How can a small protein hold on to a surface that mixes an exposed strand edge, greasy helical patches and many charged side chains? The strand edge offers backbone hydrogen bonds, the patches offer burial to nonpolar groups, and the charges are costly to strip of water unless they find a partner. The target here is a phage tail assembly protein from Burkholderiales, and the binder is a 76-residue minibinder. All structures and binding effects described here are computed, not measured.

Target sequence: MAIKKGNAPKTIPAKLTIKGQGETNALNLTYRNLKSTEFKDFVESLQGKKDPFYPSVAVHIVAEWDTDYSLSIEGMQELEDERPGTLRAIIEGFHKSRQFALEKN

Starting binder: NEVEVDLDNPVFPRLDRKVDGYLARLKRDVRRALEELARTGDEALARRKIRAAVDRFVDDTTASFSEAIAELARQQ

Here is the predicted structure of the unmutated complex.
């Protein structure tokens, strides 16, 4: 697909395979494909507020997912409390999913 | 789109420490800008400083994720 103005995908479906705690778990989700400026604007909007940073980012970048934790600060905190490292895995998946694949042929 | 994350790989604790450091720096920079705003009343300067701090945080964080992804690829 040719790169044209405004034709970047708005969302990115992803399957995270997360290994840890003696488990391998799948989490299917859809990321919001934020513009770089939109992500920076969001991070700026969090400054001076009491909301926890990483749960706030996770709520903002995930449009939907296949788990029964709520898409909220509380749901993200509950998920992380049960499986430490999961929020970082979600955020890493966001960054990985937005990169163009480098040529590997 | 499939993404694998191995939380037992030591790349992740190192990445976590870097990003936590960048976040701590962002919080310090914002605090200092707000303290200066309270002292001087210069809202435009404070906004510019906070924007610059956010830019550094996002750029440094993005670079660190890219570096970690590249390191994981080399382990393959």
């Amino acid at each position: 697909m040719a790169i044209k103005k405004g034709n970047a995908p708005k969302t990115i479906p992803a399957k995270l395979t997360i290994k840890g705690q003696g488990e391998t778990n799948a989490l299917n989700l859809t990321y919001r494909n934020l513009k770089s400026t939109e992500f920076k604007d969001f991070v700026e909007s969090l400054q001076g507020k009491k909301d926890p940073f990483y749960p706030s980012v996770a709520v903002h970048i995930v449009a939907e997912w296949d788990t029964d934790y709520s898409l909220s600060i509380e749901g993200m905190q509950e998920l992380e409390d049960e499986r430490p490292g999961t929020l970082r895995a979600i955020i890493e998946g966001f960054h990985k999913s937005r990169q163009f694949a480098l040529e590997k042929n | 789109n499939e993404v694998e994350v191995d939380l037992d790989n030591p790349v992740f604790p190192r990445l976590d420490r870097k990003v936590d450091g960048y976040l701590a720096r962002l919080k310090r920079d914002v605090r200092r800008a707000l303290e200066e705003l309270a002292r001087t009343g210069d809202e435009a300067l404070a906004r510019r400083k906070i924007r610059a701090a956010v830019d550094r945080f996002v750029d440094d964080t993005t670079a660190s994720f890219s570096e970690a992804i590249a390191e994981l690829a080399r382990q393959q």

The binder's N-terminal strand pairs with target residues K15 to K19, and its two helices lie across the target's helices. Each mutant is made from, and compared with, the template, meaning the best design up to that point. The first template is the starting binder.

What does R51K, in the binder's second helix, do?

Result: Predicted binding is essentially unchanged, and the template stays. R51 forms a salt bridge with target E44, whereas lysine keeps the charge but only grazes that residue. This ion pair seems to contribute little.

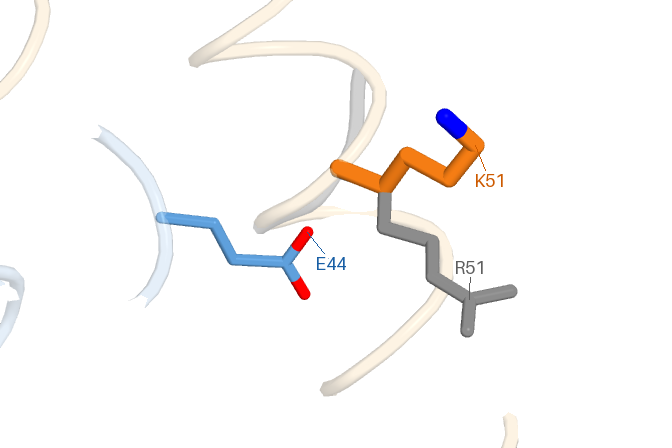
R51K beside target E44, with the old side chain in gray, the new one in orange and target residues in blue. In every panel, a dashed line is a polar contact in that particular model; the text follows the consensus of the predictions, so the two can differ.

What follows from V54A, a turn further along that helix?

Result: The substitution is computed to be neutral and is not kept. Valine touches target K40, V43 and E44, and the smaller alanine reaches only the last two. Binder D55 loses its salt bridge to target K40, but binder I50 and R51 settle against target Q47 and E44, which may compensate.

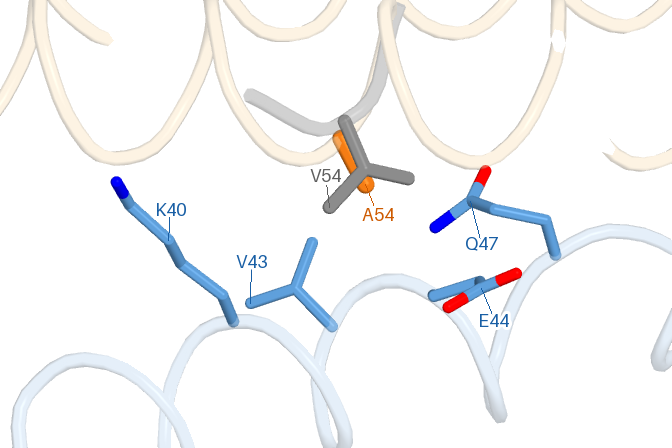
V54A with target K40, V43, E44 and Q47.

How does V3I+L23F, changing the strand and the first helix, fare?

Result: Predicted binding is weaker, so the template stands. I3 keeps the backbone hydrogen bonds and the contact with target L16, but leans on target G93 and S97 instead of K96. F23 meets target F53 and Y54 as leucine does, while binder D20 loses its hydrogen bond to Y54. Either larger side chain could be disturbing the fit.

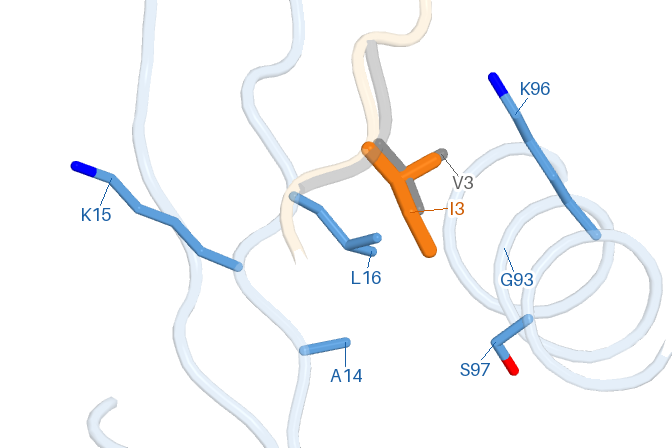
V3I with target A14, K15, L16, G93, K96 and S97.

What about L23I+R51N, with a substitution in each helix?

Result: The pair is computed to be strongly unfavorable and is dropped. No reliable bound structure emerges, so the new contacts are unknown. Isoleucine branches closer to the backbone than leucine and may fit poorly against target F53 and Y54, while asparagine cannot make the salt bridge to target E44. This mutant cannot separate the two effects.

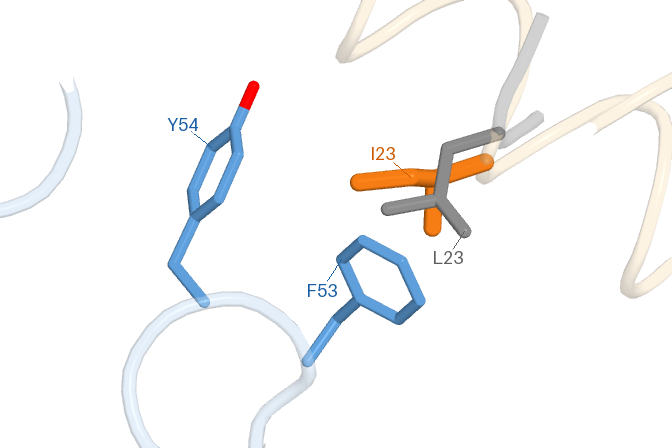
L23I with target F53 and Y54.

What happens with L23S alone?

Result: Predicted binding is much weaker, and the template remains. Leucine rests against the rings of target F53 and Y54, but serine makes no lasting contact, and the bond from binder D20 to Y54 also disappears. A small polar side chain probably leaves this aromatic patch poorly covered.

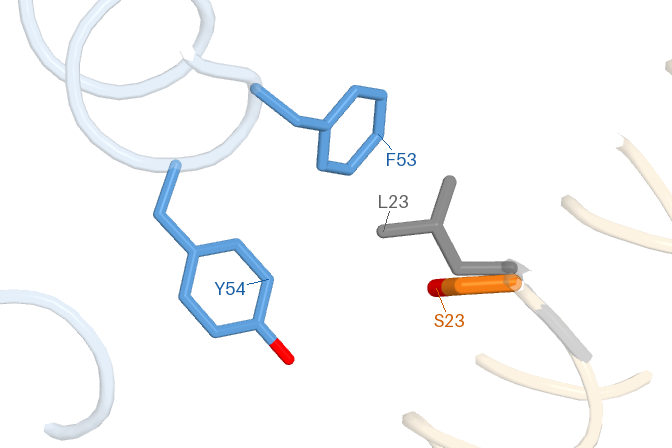
L23S with target F53 and Y54.

Does S66N+L72A, near the end of the second helix, matter?

Result: Predicted binding hardly moves, and neither substitution is kept. Asparagine takes over serine's hydrogen bond to target Q99. L72 only brushes target E92, so alanine has little to lose. The salt bridge from binder D20 to target R88 also lapses, without evident cost.

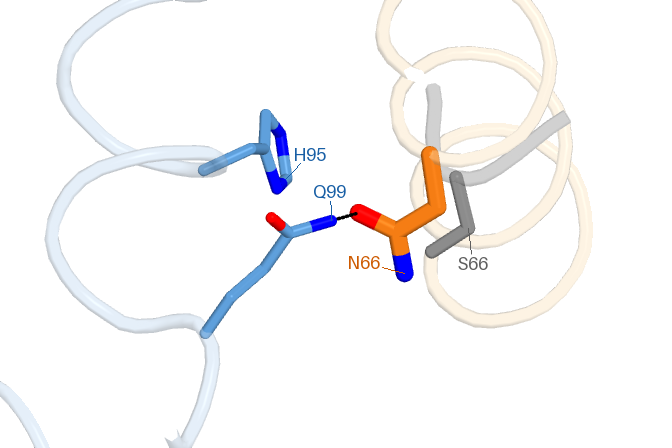
S66N with target H95 and Q99.

What is the effect of V58H, midway along the second helix?

Result: It is computed to be unfavorable, leaving the template in place. Valine sits against target F39, K40 and V43. Histidine gains a hydrogen bond to target S36 but leaves V43, and binder D59 loses its salt bridge to target K40. A compact nonpolar group seems to suit this spot better than a polar ring.

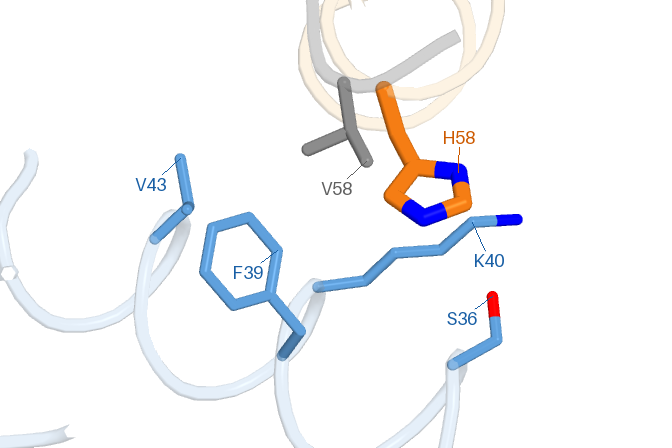
V58H with target S36, F39, K40 and V43.

How does D16N+L23F, both in the first helix, compare?

Result: Predicted binding is about the same, so the template stays. N16 replaces aspartate's salt bridge to target R88 with a hydrogen bond. F23 again meets target F53 and Y54, while binder V19 and D20 lose touch with Y54. Phenylalanine can thus be tolerated here, which hints that V3I caused the earlier loss, though neither is tested alone.

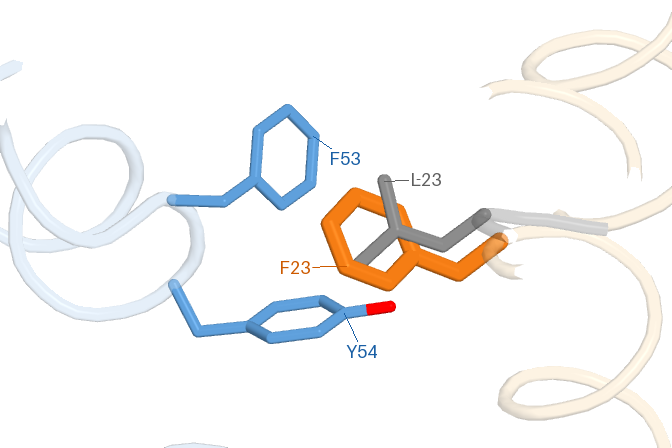
L23F with target F53 and Y54.

What comes of L7A+F57Y, in the loop after the strand and in the second helix?

Result: Predicted binding is far weaker, and the mutant is set aside. The complex cannot be modelled with confidence. In the template, L7 contacts target I18 and G85, and F57 contacts target V43 and F53. Shrinking the leucine could leave a cavity, and adding a hydroxyl could bury an unpaired polar group, but the blame cannot be assigned.

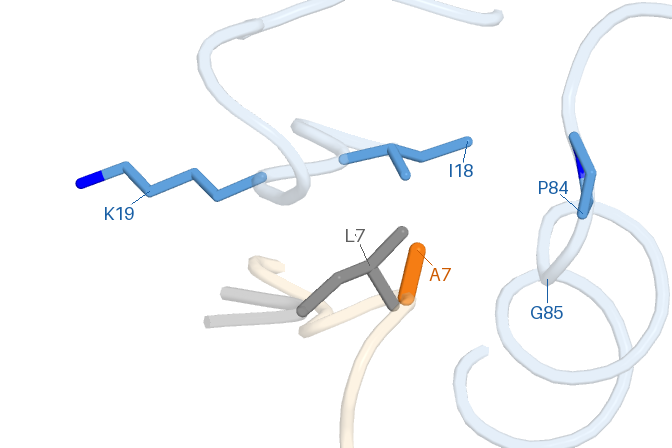
L7A with target I18, K19, P84 and G85.

What does N1H do at the tip of the strand?

Result: The effect on predicted binding is negligible, and N1 stays. Histidine keeps the contacts with target A14 and K15, and trades a hydrogen bond to target S97 for contact with I12 and a backbone bond to P13. Binder F12 gains contact with target R88 as binder D20 loses its salt bridge there. The exchanges appear to balance.

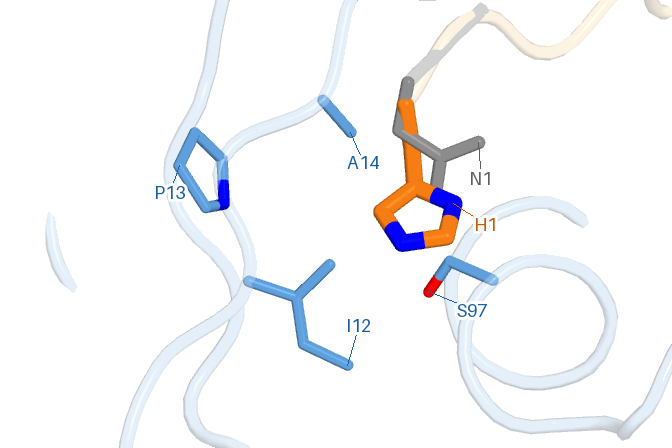
N1H with target I12, P13, A14 and S97.

How does E2N+V30T, in the strand and the first helix, turn out?

Result: Predicted binding is stronger, and this mutant becomes the template. Position 2 only skims target K15, before and after. Threonine keeps valine's shape and its contact with target Q47, and its hydroxyl adds a hydrogen bond to that residue. Binder I50 also reaches target Q47, and binder F12 reaches target R88. The new bond is a plausible cause, but E2N may share the credit.

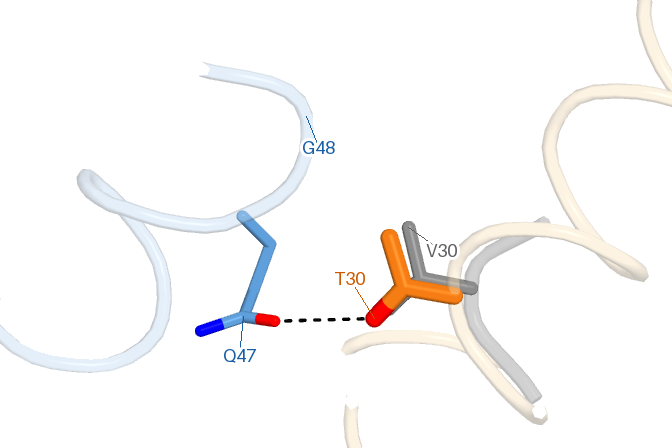
V30T with target Q47 and G48.

What does N2T+T30V do to this template?

Result: The combination is computed to be unfavorable, so N2 and T30 stay. V30 still touches target Q47 but cannot hydrogen-bond to it, and T2 only brushes target K15 and T17. Binder E4 loses its salt bridge to target K19, and binder F12 leaves target R88. This fits a useful role for the T30 hydroxyl, although position 2 again changes with it.

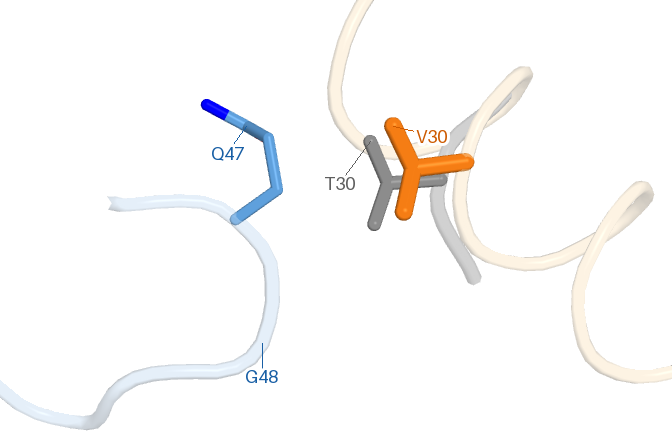
T30V with target Q47 and G48.

And E4Q+D6I, both on the strand?

Result: Predicted binding is weaker, and the template holds. E4 and D6 both lie against target K19, with E4 forming a salt bridge to it and a backbone hydrogen bond to target K96. Q4 and I6 make only glancing contacts, and binder F12 again leaves target R88. Removing both negative charges beside a lysine probably explains the loss, though their shares are unknown.

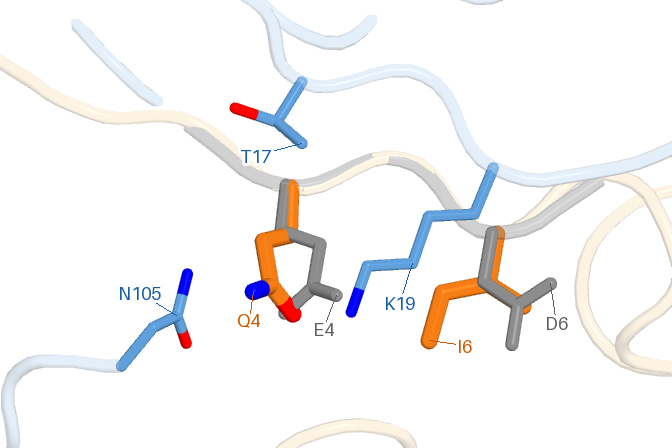
E4Q+D6I with target T17, K19 and N105.

What is the outcome of D16W, in the first helix?

Result: Predicted binding is much stronger, making this the new template. Aspartate engages only target R88, through packing and a salt bridge. Tryptophan spreads across target Y54, R88, I91 and E92, and hydrogen-bonds to E92. Binder L15 gains contact with target E92, while binder F12 and V19 give up target E92 and Y54, respectively. The indole probably buries enough surface to far outweigh the lost ion pair, whose removal in D16N+L23F already seemed cheap.

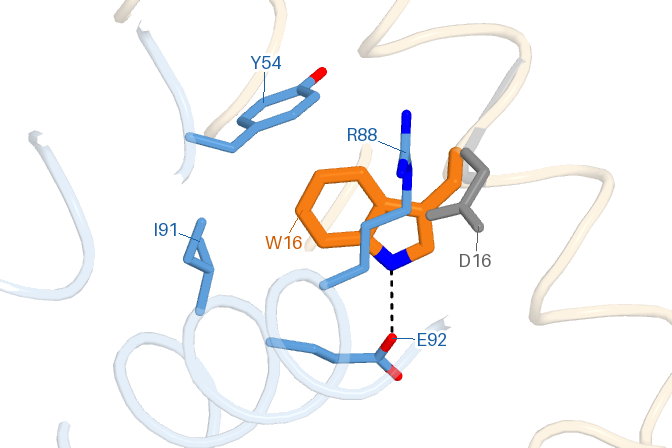
D16W with target Y54, R88, I91 and E92.

What does R51N do on its own?

Result: It is computed to be neutral, and R51 is retained. In this template arginine forms salt bridges with target D41 and E44. Asparagine makes do with a hydrogen bond to E44, and binder V54 loses contact with target K40. This points to L23I as the likelier problem in L23I+R51N, although the template has since changed.

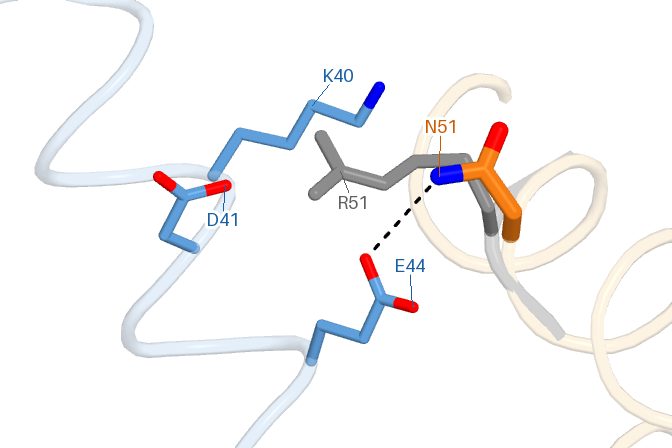
R51N with target K40, D41 and E44.

How does D8A, in the loop after the strand, fare?

Result: There is no appreciable change in predicted binding, so D8 stays. Aspartate lies against target G20 and hydrogen-bonds to the backbone of target Q21, whereas alanine only grazes target K19. Water may be able to replace such a bond at little cost.

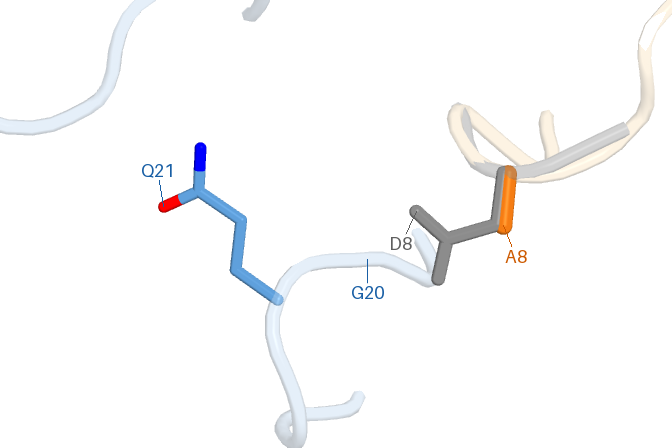
D8A with target G20 and Q21.

What does L26F, in the first helix, bring?

Result: Predicted binding is level with the template, which is kept. Leucine contacts target Q47, and phenylalanine contacts target V43 instead. Binder V58 also gains contact with V43, while binder R51 no longer rests against target E44. The ring seems to redistribute the packing without improving it.

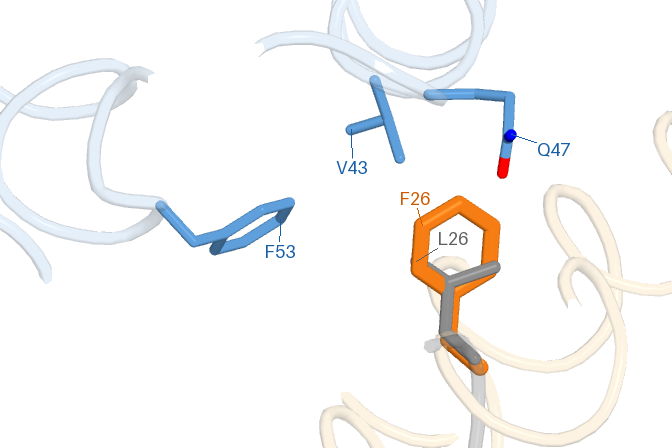
L26F with target V43, Q47 and F53.

The best design overall carries E2N+D16W+V30T. Its predicted binding is much stronger than that of the starting binder, and its interface is modelled with confidence.

Final binder: NNVEVDLDNPVFPRLWRKVDGYLARLKRDTRRALEELARTGDEALARRKIRAAVDRFVDDTTASFSEAIAELARQQ

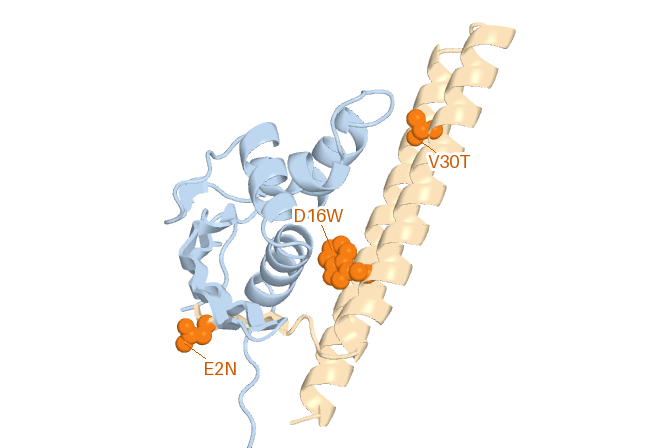
The final complex, with the target in pale blue, the binder in pale orange and the side chains that differ from the start as orange spheres.

What does this target want from a binder? The predictions favor a strand paired with target K15 to K19, backed by helices that cover its nonpolar patches. The clearest gain comes from tryptophan at binder position 16, spanning target Y54, R88, I91 and E92. Position 23 needs a sizeable hydrophobic side chain against target F53 and Y54, with leucine the safest, and position 58 favors compact valine over histidine. Evidence from paired substitutions also supports N2 with T30, whose hydroxyl bonds to target Q47, acidic residues at 4 and 6 beside target K19, and keeping V3, L7 and F57.

The predictions disfavor serine and probably isoleucine at binder position 23, a polar ring at 58, and removing both acids near target K19. Binder positions 1, 8, 26, 51, 54, 66 and 72 tolerate the substitutions tried, so they appear to offer more freedom.